# An antibody Fv against archaeal PurS

The binder covers a surface of PurS, a subunit of phosphoribosylformylglycinamidine synthase, formed by two helices, a strand and nearby loops. Methionine and phenylalanine make a hydrophobic patch, flanked by helical asparagines and a lysine-bearing loop.

Target: MKTYIQLMFNSEGAAPSEIKNQLLNMGFKATKGNYDFVFEWGKEKADINELIFFADKVHAALKNCEVLFNIETV

Starting Fv: VH: QVQLVQSGAEVKKPGSSVKVSCKASGYTNTAGILHWVRQAPGQGLEWMGEIVELFGLTDYNQRFKGRVTITADESTSTAYMELSSLRSEDTAVYYCARLLYTNGIIVWIWGQGTLVTVSS VL: DIVMTQTPLSLSVTPGQPASISCRSSQSIDDSDDLSVVHWYLQKPGQSPQLLIYETSNRTSGVPDRFSGSGSGTDFTLKISRVEAEDVGVYYCMQDDITPATFGQGTKLEIK

Structure prediction before any mutation:
Amino acid sequence: MKTYIQLMFNSEGAAPSEIKNQLLNMGFKATKGNYDFVFEWGKEKADINELIFFADKVHAALKNCEVLFNIETV
Amino acid sequence: QVQLVQSGAEVKKPGSSVKVSCKASGYTNTAGILHWVRQAPGQGLEWMGEIVELFGLTDYNQRFKGRVTITADESTSTAYMELSSLRSEDTAVYYCARLLYTNGIIVWIWGQGTLVTVSS
Amino acid sequence: DIVMTQTPLSLSVTPGQPASISCRSSQSIDDSDDLSVVHWYLQKPGQSPQLLIYETSNRTSGVPDRFSGSGSGTDFTLKISRVEAEDVGVYYCMQDDITPATFGQGTKLEIK
Repeated sequence: MKTYIQLMFNSEGAAPSEIKNQLLNMGFKATKGNYDFVFEWGKEKADINELIFFADKVHAALKNCEVLFNIETV
Repeated sequence: QVQLVQSGAEVKKPGSSVKVSCKASGYTNTAGILHWVRQAPGQGLEWMGEIVELFGLTDYNQRFKGRVTITADESTSTAYMELSSLRSEDTAVYYCARLLYTNGIIVWIWGQGTLVTVSS
Repeated sequence: DIVMTQTPLSLSVTPGQPASISCRSSQSIDDSDDLSVVHWYLQKPGQSPQLLIYETSNRTSGVPDRFSGSGSGTDFTLKISRVEAEDVGVYYCMQDDITPATFGQGTKLEIK
């Protein structure tokens, strides 16, 4: 199971290099294609509460970066 | 500046379990990825598993067949590795190591190591 | 599992001379974004391993510029342009792209 994230940087927000470091510290890895980073869960399934907990943690970690993001779990 | 301090050496009997602690000091505001690696006497390094501290999500080396459990307690900045059903070949120095990305550089910080001796 | 094979396993070098350590993976470990995922560690006698080179070619802070890393695909190399006495120890390559993360067998470097 994987979660992809796509970033839309704000010129008034945190630097892209700072946001990259935060995502890497959350266990995301850089990727090609329509998304900027991917997180590999290491398991096949997660329930909805685990998915929401994950999304809330990503939101909290990026809160002060003034960045927009889109996530998709597959 | 940042240090990982591990619990002390242990002597264990075959079939028992060991739980090694790894406490971070000097750096408290950044999540990271904590790895556990062991080194048998006179041998190389073997990766045991990792925990992504922010999510509490773990990944394990399947060679241990579920004998390894990695946990973290964010409130005390302490992680734990428990190895069950100990065998004599589990005698090794066990290390925790933290990967941290900061200011455009990677920092890998290793604990001092914990000797676990398994003997009857 | 990805096997990381180091050569040589032992190296004896006169101070001031160059050294080269090779690490070959059992399958390609470059990711699709050209990010390198091979790291190099030095374990000095009686110490924990310390990171020298991360992501194939990046020196860790405080590592002298006489250390360099290179490689792609299955072949990776650590070079020391001029070996010094403090370089003694065991060198390990490591990949962490494909679980489980795996280390090479180690290369022991000694001074003649």

All structures and binding changes here are computed, and none is confirmed by measurement. Binder residues are labelled HC (heavy chain) or LC (light chain) and numbered sequentially along each chain. Each mutant is compared with its parent, the best design so far.

## HC His33, His100; LC Thr33

Histidines stand in place of HC Ile33 and Leu100, which both graze target Asn25, and threonine in place of LC Asp33, which hydrogen-bonds to the backbone of target Lys32. Predicted binding favors the parent. No reliable pose emerges, so the cause stays open.

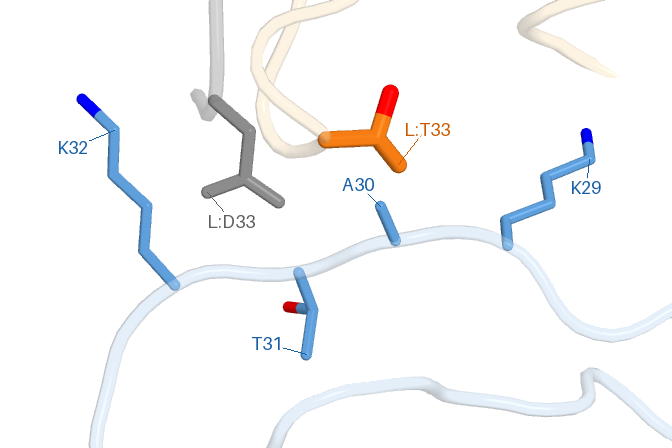
Threonine (orange) in place of LC Asp33 (gray), overlaid on the parent's pose, with target Lys29 to Lys32 (blue). Dashes in these pictures mark polar contacts in a single prediction; the text follows the consensus of the predictions, so the two can differ.

## HC Phe52, Arg101, Gln103; LC Asn33

Phenylalanine replaces HC Val52, which rests on target Met26 and Phe39, and arginine replaces HC Tyr101, which covers target Asn21, Leu24 and Asn25. Glutamine in place of HC Asn103 and asparagine in place of LC Asp33 accompany them. Modelled binding comes out far weaker than the parent's. The pose is uncertain, so crowding or misplaced charge is only a guess.

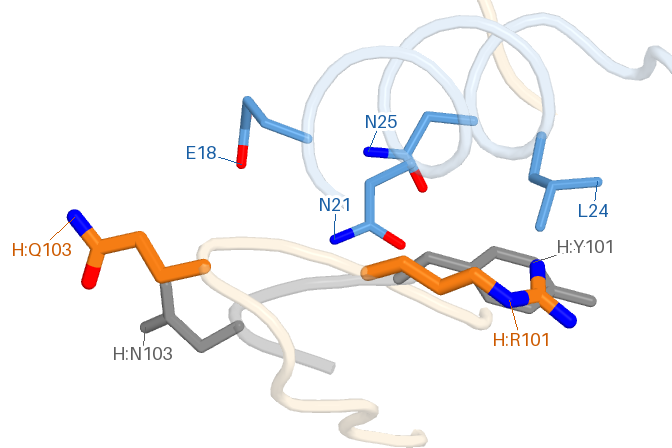
HC Arg101 and Gln103 substitutions, with target Asn21, Leu24 and Asn25.

## HC Asn31, Val54, Trp101; LC Gly33

This mutant has asparagine in place of HC Ala31, valine in place of HC Leu54, tryptophan in place of HC Tyr101 and glycine in place of LC Asp33. The alanine grazes target Asn25, and the leucine lies against target Met26 and Lys57. These substitutions leave predicted affinity about unchanged, and the parent stays. Valine and tryptophan preserve their predecessors' contacts, while glycine gives up the bond to target Lys32, suggesting that it is dispensable.

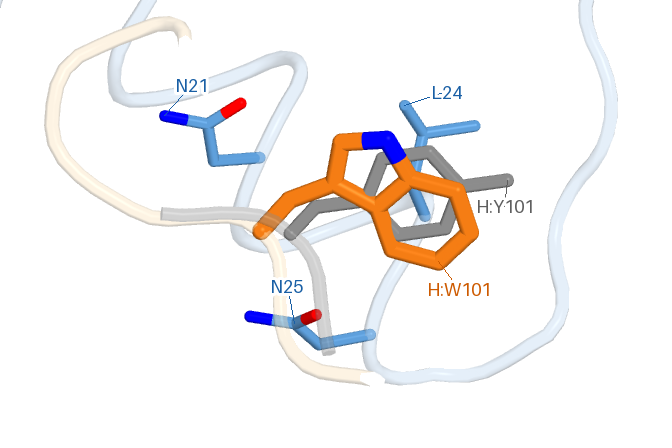
Tryptophan in place of HC Tyr101, with target Asn21, Leu24 and Asn25.

## HC Pro30, Tyr99, Ile101

Proline and tyrosine replace HC Thr30 and Leu99, both at the fringe of target Asn25, and isoleucine replaces HC Tyr101. The computed advantage goes to the parent. Losing the ring at HC 101 may matter, but no dependable pose supports an explanation.

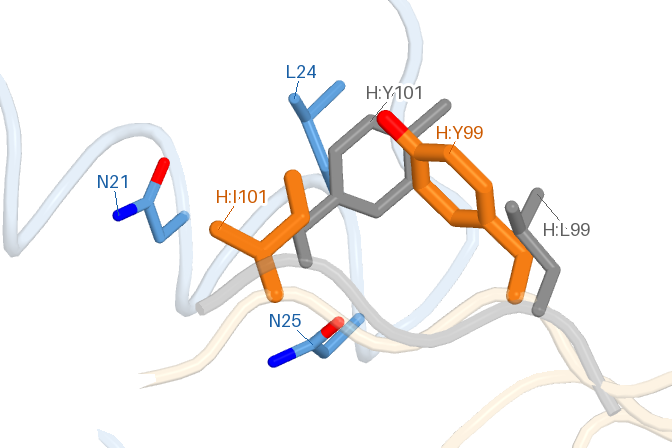
HC Ile101 and Tyr99 substitutions, with target Asn21, Leu24 and Asn25.

## HC Ile52, Val54, Asn104; LC Glu32

Isoleucine and valine stand in place of HC Val52 and Leu54, both on target Met26. Asparagine replaces HC Gly104, near target Asn21, and glutamate replaces LC Ser32, which has no steady partner. Predicted binding comes out stronger, and this mutant becomes the parent.

HC Ile52 and Val54 keep the same partners, perhaps fitting them better. HC Asn104 brushes target Ser17, Lys20 and Asn21, and LC Glu32 brushes target Lys32. Some packing against target Val58, Trp41 and Lys32 is lost elsewhere, so the contacts do not clearly explain the gain.

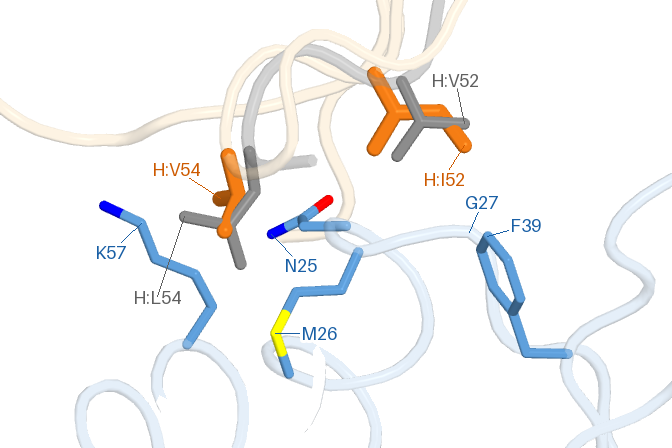
HC Ile52 and Val54 substitutions, with target Met26, Phe39 and Lys57.

## HC Asn31, Phe100; LC His97

Asparagine and phenylalanine replace HC Ala31 and Leu100, both lightly touching target Asn25. Histidine replaces LC Asp97, at the edge of target Lys29. The substitutions increase predicted affinity and are carried forward. HC Asn31 now makes a backbone hydrogen bond to target Asn25, and HC Phe55 regains target Val58. Both plausibly help, although the same asparagine made no such bond earlier, so its surroundings seem to matter.

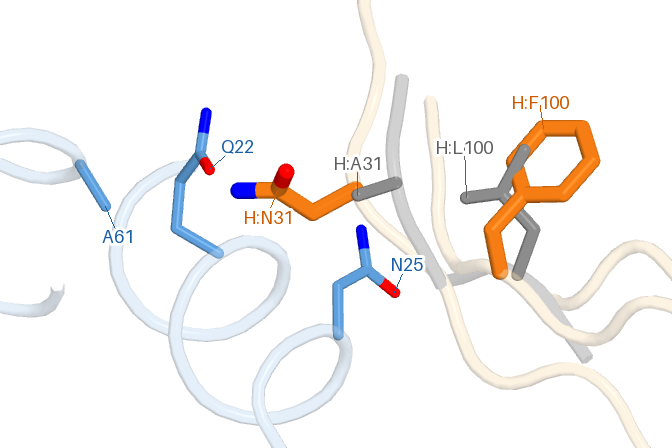
HC Asn31 and Phe100 substitutions, with target Gln22 and Asn25.

## HC Thr32; LC Ile35, Glu36

Threonine stands in place of HC Gly32, beside target Asn25, and isoleucine in place of LC Leu35, which rests on target Ala30. Glutamate replaces the unengaged LC Ser36. The parent has the advantage in modelled binding. LC Ile35 shifts to target Lys29, HC Asn31 loses its hydrogen bond, and LC Asp31 comes close to target Glu40. The lost bond and repulsion between like charges are plausible costs.

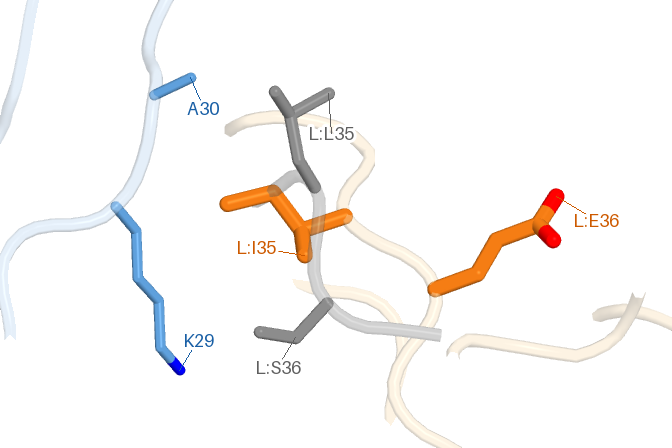
LC Ile35 and Glu36 substitutions, with target Lys29 and Ala30.

## HC His101; LC Trp33, Pro35, Gly96

Histidine replaces HC Tyr101 over target Asn21 and Leu24. Tryptophan, proline and glycine replace LC Asp33, Leu35 and Asp96, which border target Thr31, Ala30 and Lys29 respectively. Computed binding comes out about equal, and the parent is retained. Histidine keeps the ring's contacts and adds a hydrogen bond to target Asn25. LC Trp33 settles on target Lys32, while LC Pro35 and Gly96 disengage, so gains and losses may cancel.

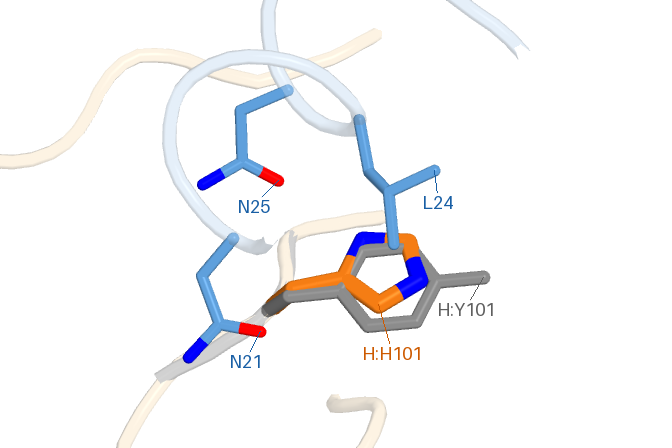
Histidine in place of HC Tyr101, with target Asn21, Leu24 and Asn25.

## HC Asp31, Asp32, Arg55; LC Gly35

Aspartates replace HC Asn31 and Gly32, and glycine replaces LC Leu35. Arginine stands in place of HC Phe55, which nestles among target Met26, Phe39, Phe54, Lys57 and Val58. These substitutions sharply decrease predicted affinity. The mutant cannot be placed reliably, but a charged group probably suits that largely hydrophobic site poorly.

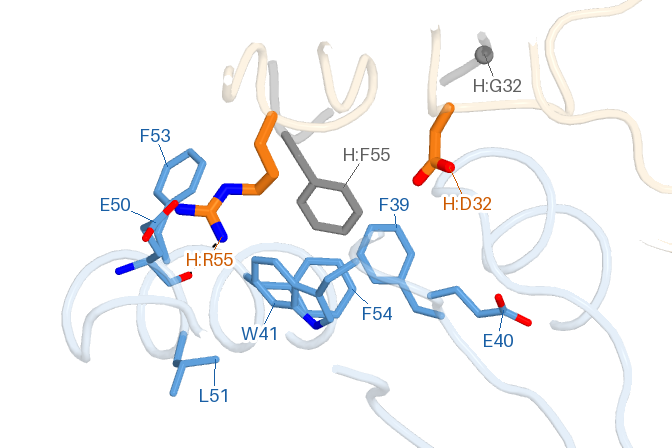
HC Arg55 and Asp32 substitutions, with target Phe39, Trp41 and Phe54.

## HC Asp101, Thr104; LC Asp97

Aspartate replaces HC Tyr101, and threonine replaces HC Asn104, which in this parent hydrogen-bonds to target Ser17. Aspartate also returns in place of LC His97. The prediction favors the parent by a wide margin.

HC Asp101 retains only target Asn21, and HC Thr104 disengages. HC Asn31 loses its bond, and HC Phe55 loses target Val58. A new salt bridge from LC Asp97 to target Lys29 apparently cannot repay these losses along the helices.

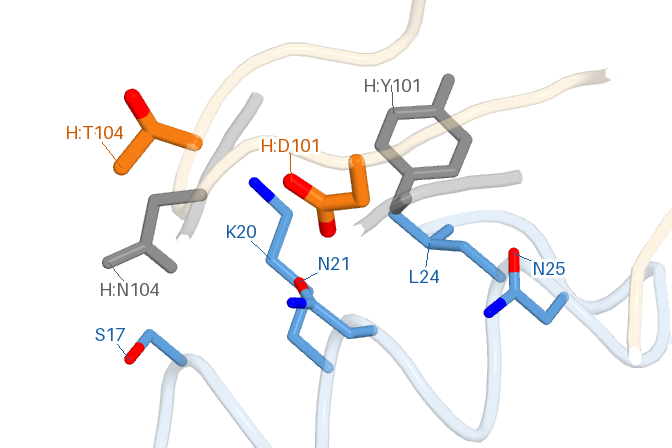
HC Asp101 and Thr104 substitutions, with target Ser17, Asn21 and Leu24.

## HC Ser101, Asp103; LC Ala36, Phe96

Serine and aspartate stand in place of HC Tyr101 and Asn103, both next to target Asn21. Alanine replaces LC Ser36, and phenylalanine replaces LC Asp96, near target Lys29. Modelled binding comes out much weaker. Serine hydrogen-bonds to target Asn21 and keeps the contacts with target Leu24 and Asn25, but HC Asn31 loses its bond and LC Leu35 leaves target Ala30. A small polar group may be a poor substitute for a ring's broad surface.

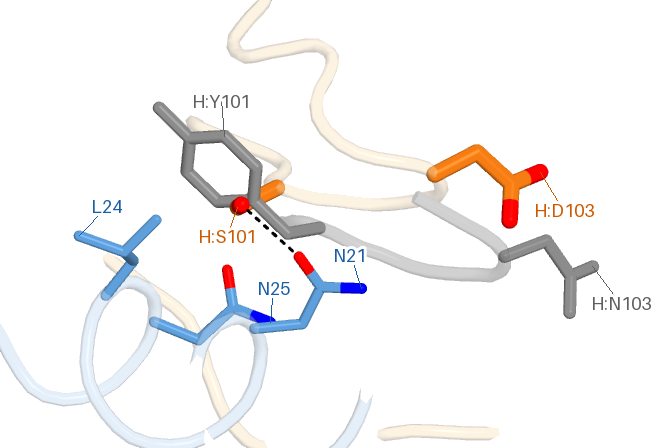
HC Ser101 and Asp103 substitutions, with target Asn21, Leu24 and Asn25.

## HC Lys57, Trp101, His107; LC Gly33

Lysine replaces HC Leu57, which lies on target Phe39, and tryptophan replaces HC Tyr101. Histidine stands in place of the unengaged HC Val107, and glycine in place of LC Asp33, now only grazing target Thr31. The substitutions increase predicted affinity, making this mutant the parent.

HC Lys57 lies along target Phe39 and Trp41 and hydrogen-bonds to the latter's backbone, as suits a long hydrocarbon chain with a polar tip. HC Trp101 preserves the ring's contacts, HC His107 finds no steady partner, and HC Asn104 gains a backbone bond to target Asn21. Since the tryptophan and glycine appeared earlier in a tie, lysine is a plausible contributor, though no mutant isolates it.

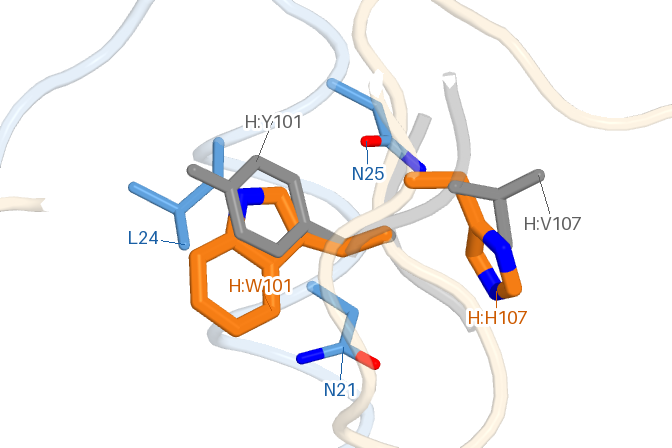
HC Trp101 and His107 substitutions, with target Asn21, Leu24 and Asn25.

## HC Pro32, Asn52; LC Leu33

Proline replaces HC Gly32, beside target Asn25, and asparagine replaces HC Ile52, on target Met26 and Phe39. Leucine replaces LC Gly33, near target Lys32. The parent holds a large predicted advantage. No trustworthy pose results, but proline could distort the loop, and an amide is a poor match for the hydrophobic patch.

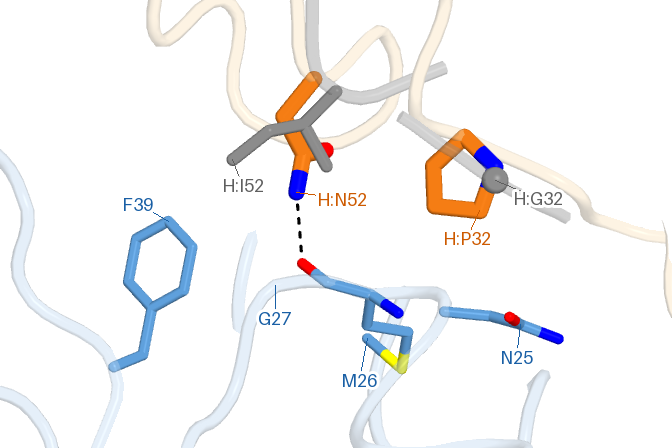
HC Asn52 and Pro32 substitutions, with target Asn25, Met26 and Phe39.

## HC Ile54, Thr55, Glu100, Arg101

Isoleucine and threonine stand in place of HC Val54 and Phe55 on the hydrophobic patch. Glutamate and arginine replace HC Phe100 and Trp101 beside target Asn25. Computed binding comes out far weaker. The pose is unresolved, though removing rings from both main contact areas is a likely cause.

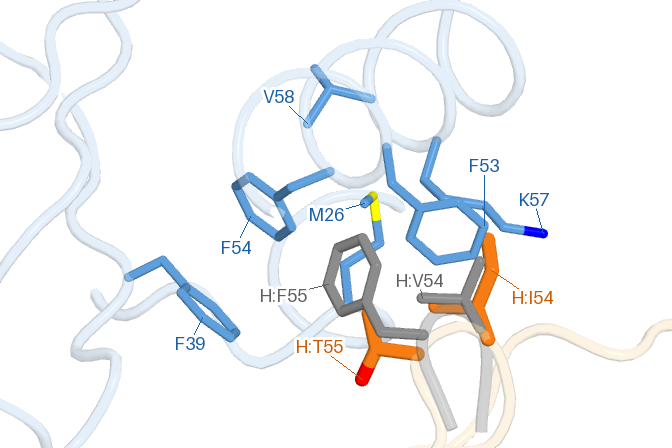
HC Thr55 and Ile54 substitutions, with target Met26, Phe39, Phe54 and Lys57.

## HC Gln31, Tyr32, Leu100

Glutamine replaces HC Asn31, which lies against target Asn25 and hydrogen-bonds to it. Tyrosine and leucine replace HC Gly32 and Phe100, which only skim that residue. The substitutions greatly decrease predicted affinity. HC Gln31 moves onto target Met26 without the bond, and HC Asn104 loses its backbone bond to target Asn21. Added bulk at HC 31 and 32 may push the loops out of register with the helix.

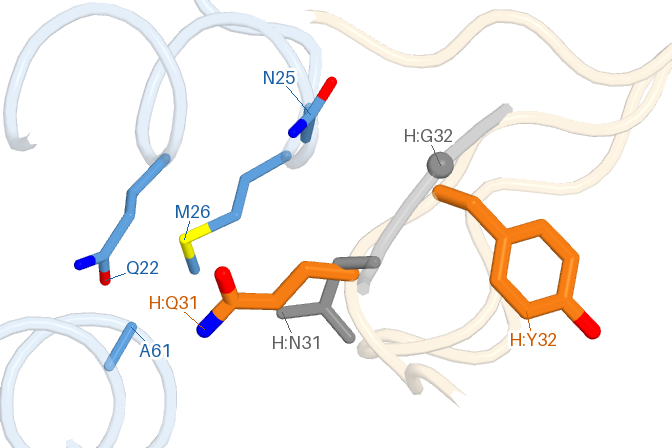
HC Gln31 and Tyr32 substitutions, with target Gln22, Asn25 and Met26.

## What the PurS surface favors

The best design combines three sets of substitutions: HC Ile52, Val54 and Asn104 with LC Glu32; HC Asn31 and Phe100 with LC His97; and HC Lys57, Trp101 and His107 with LC Gly33. Its predicted binding is far better than the starting Fv's, with moderate confidence in the modelled interface.

Best design: VH: QVQLVQSGAEVKKPGSSVKVSCKASGYTNTNGILHWVRQAPGQGLEWMGEIIEVFGKTDYNQRFKGRVTITADESTSTAYMELSSLRSEDTAVYYCARLFWTNNIIHWIWGQGTLVTVSS VL: DIVMTQTPLSLSVTPGQPASISCRSSQSIDDEGDLSVVHWYLQKPGQSPQLLIYETSNRTSGVPDRFSGSGSGTDFTLKISRVEAEDVGVYYCMQDHITPATFGQGTKLEIK

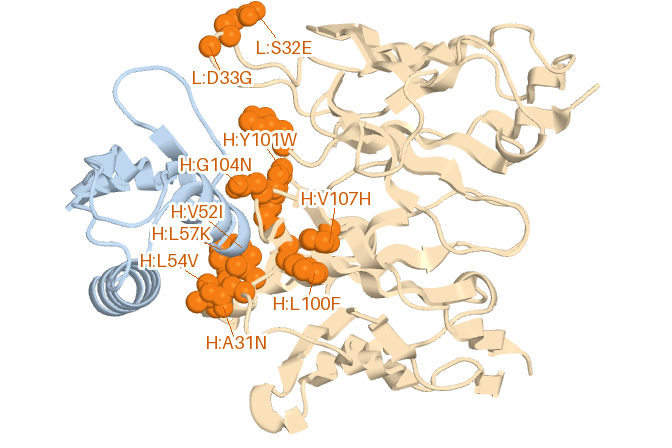
The whole complex, with the target pale blue, the binder pale orange and side chains that differ from the start as orange spheres.

The predictions favor an interface carried mainly by the heavy chain. The patch around target Met26 and Phe39 suits branched hydrophobic side chains at HC 52 and 54, phenylalanine at HC 55, and lysine at HC 57 reaching the backbone of target Trp41. The helix from target Ser17 to Asn25 suits a ring at HC 101, where tyrosine, histidine and tryptophan all appear tolerated, together with hydrogen-bonding asparagines at HC 31 and 104. The light chain seems more permissive, contributing a backbone hydrogen bond from LC Asp96 to target Lys29.

The predictions disfavor polar or charged groups at HC 52 and 55, loss of the ring at HC 101, and replacement of HC Gly32. Because every mutant carries several substitutions, each of these preferences remains an inference.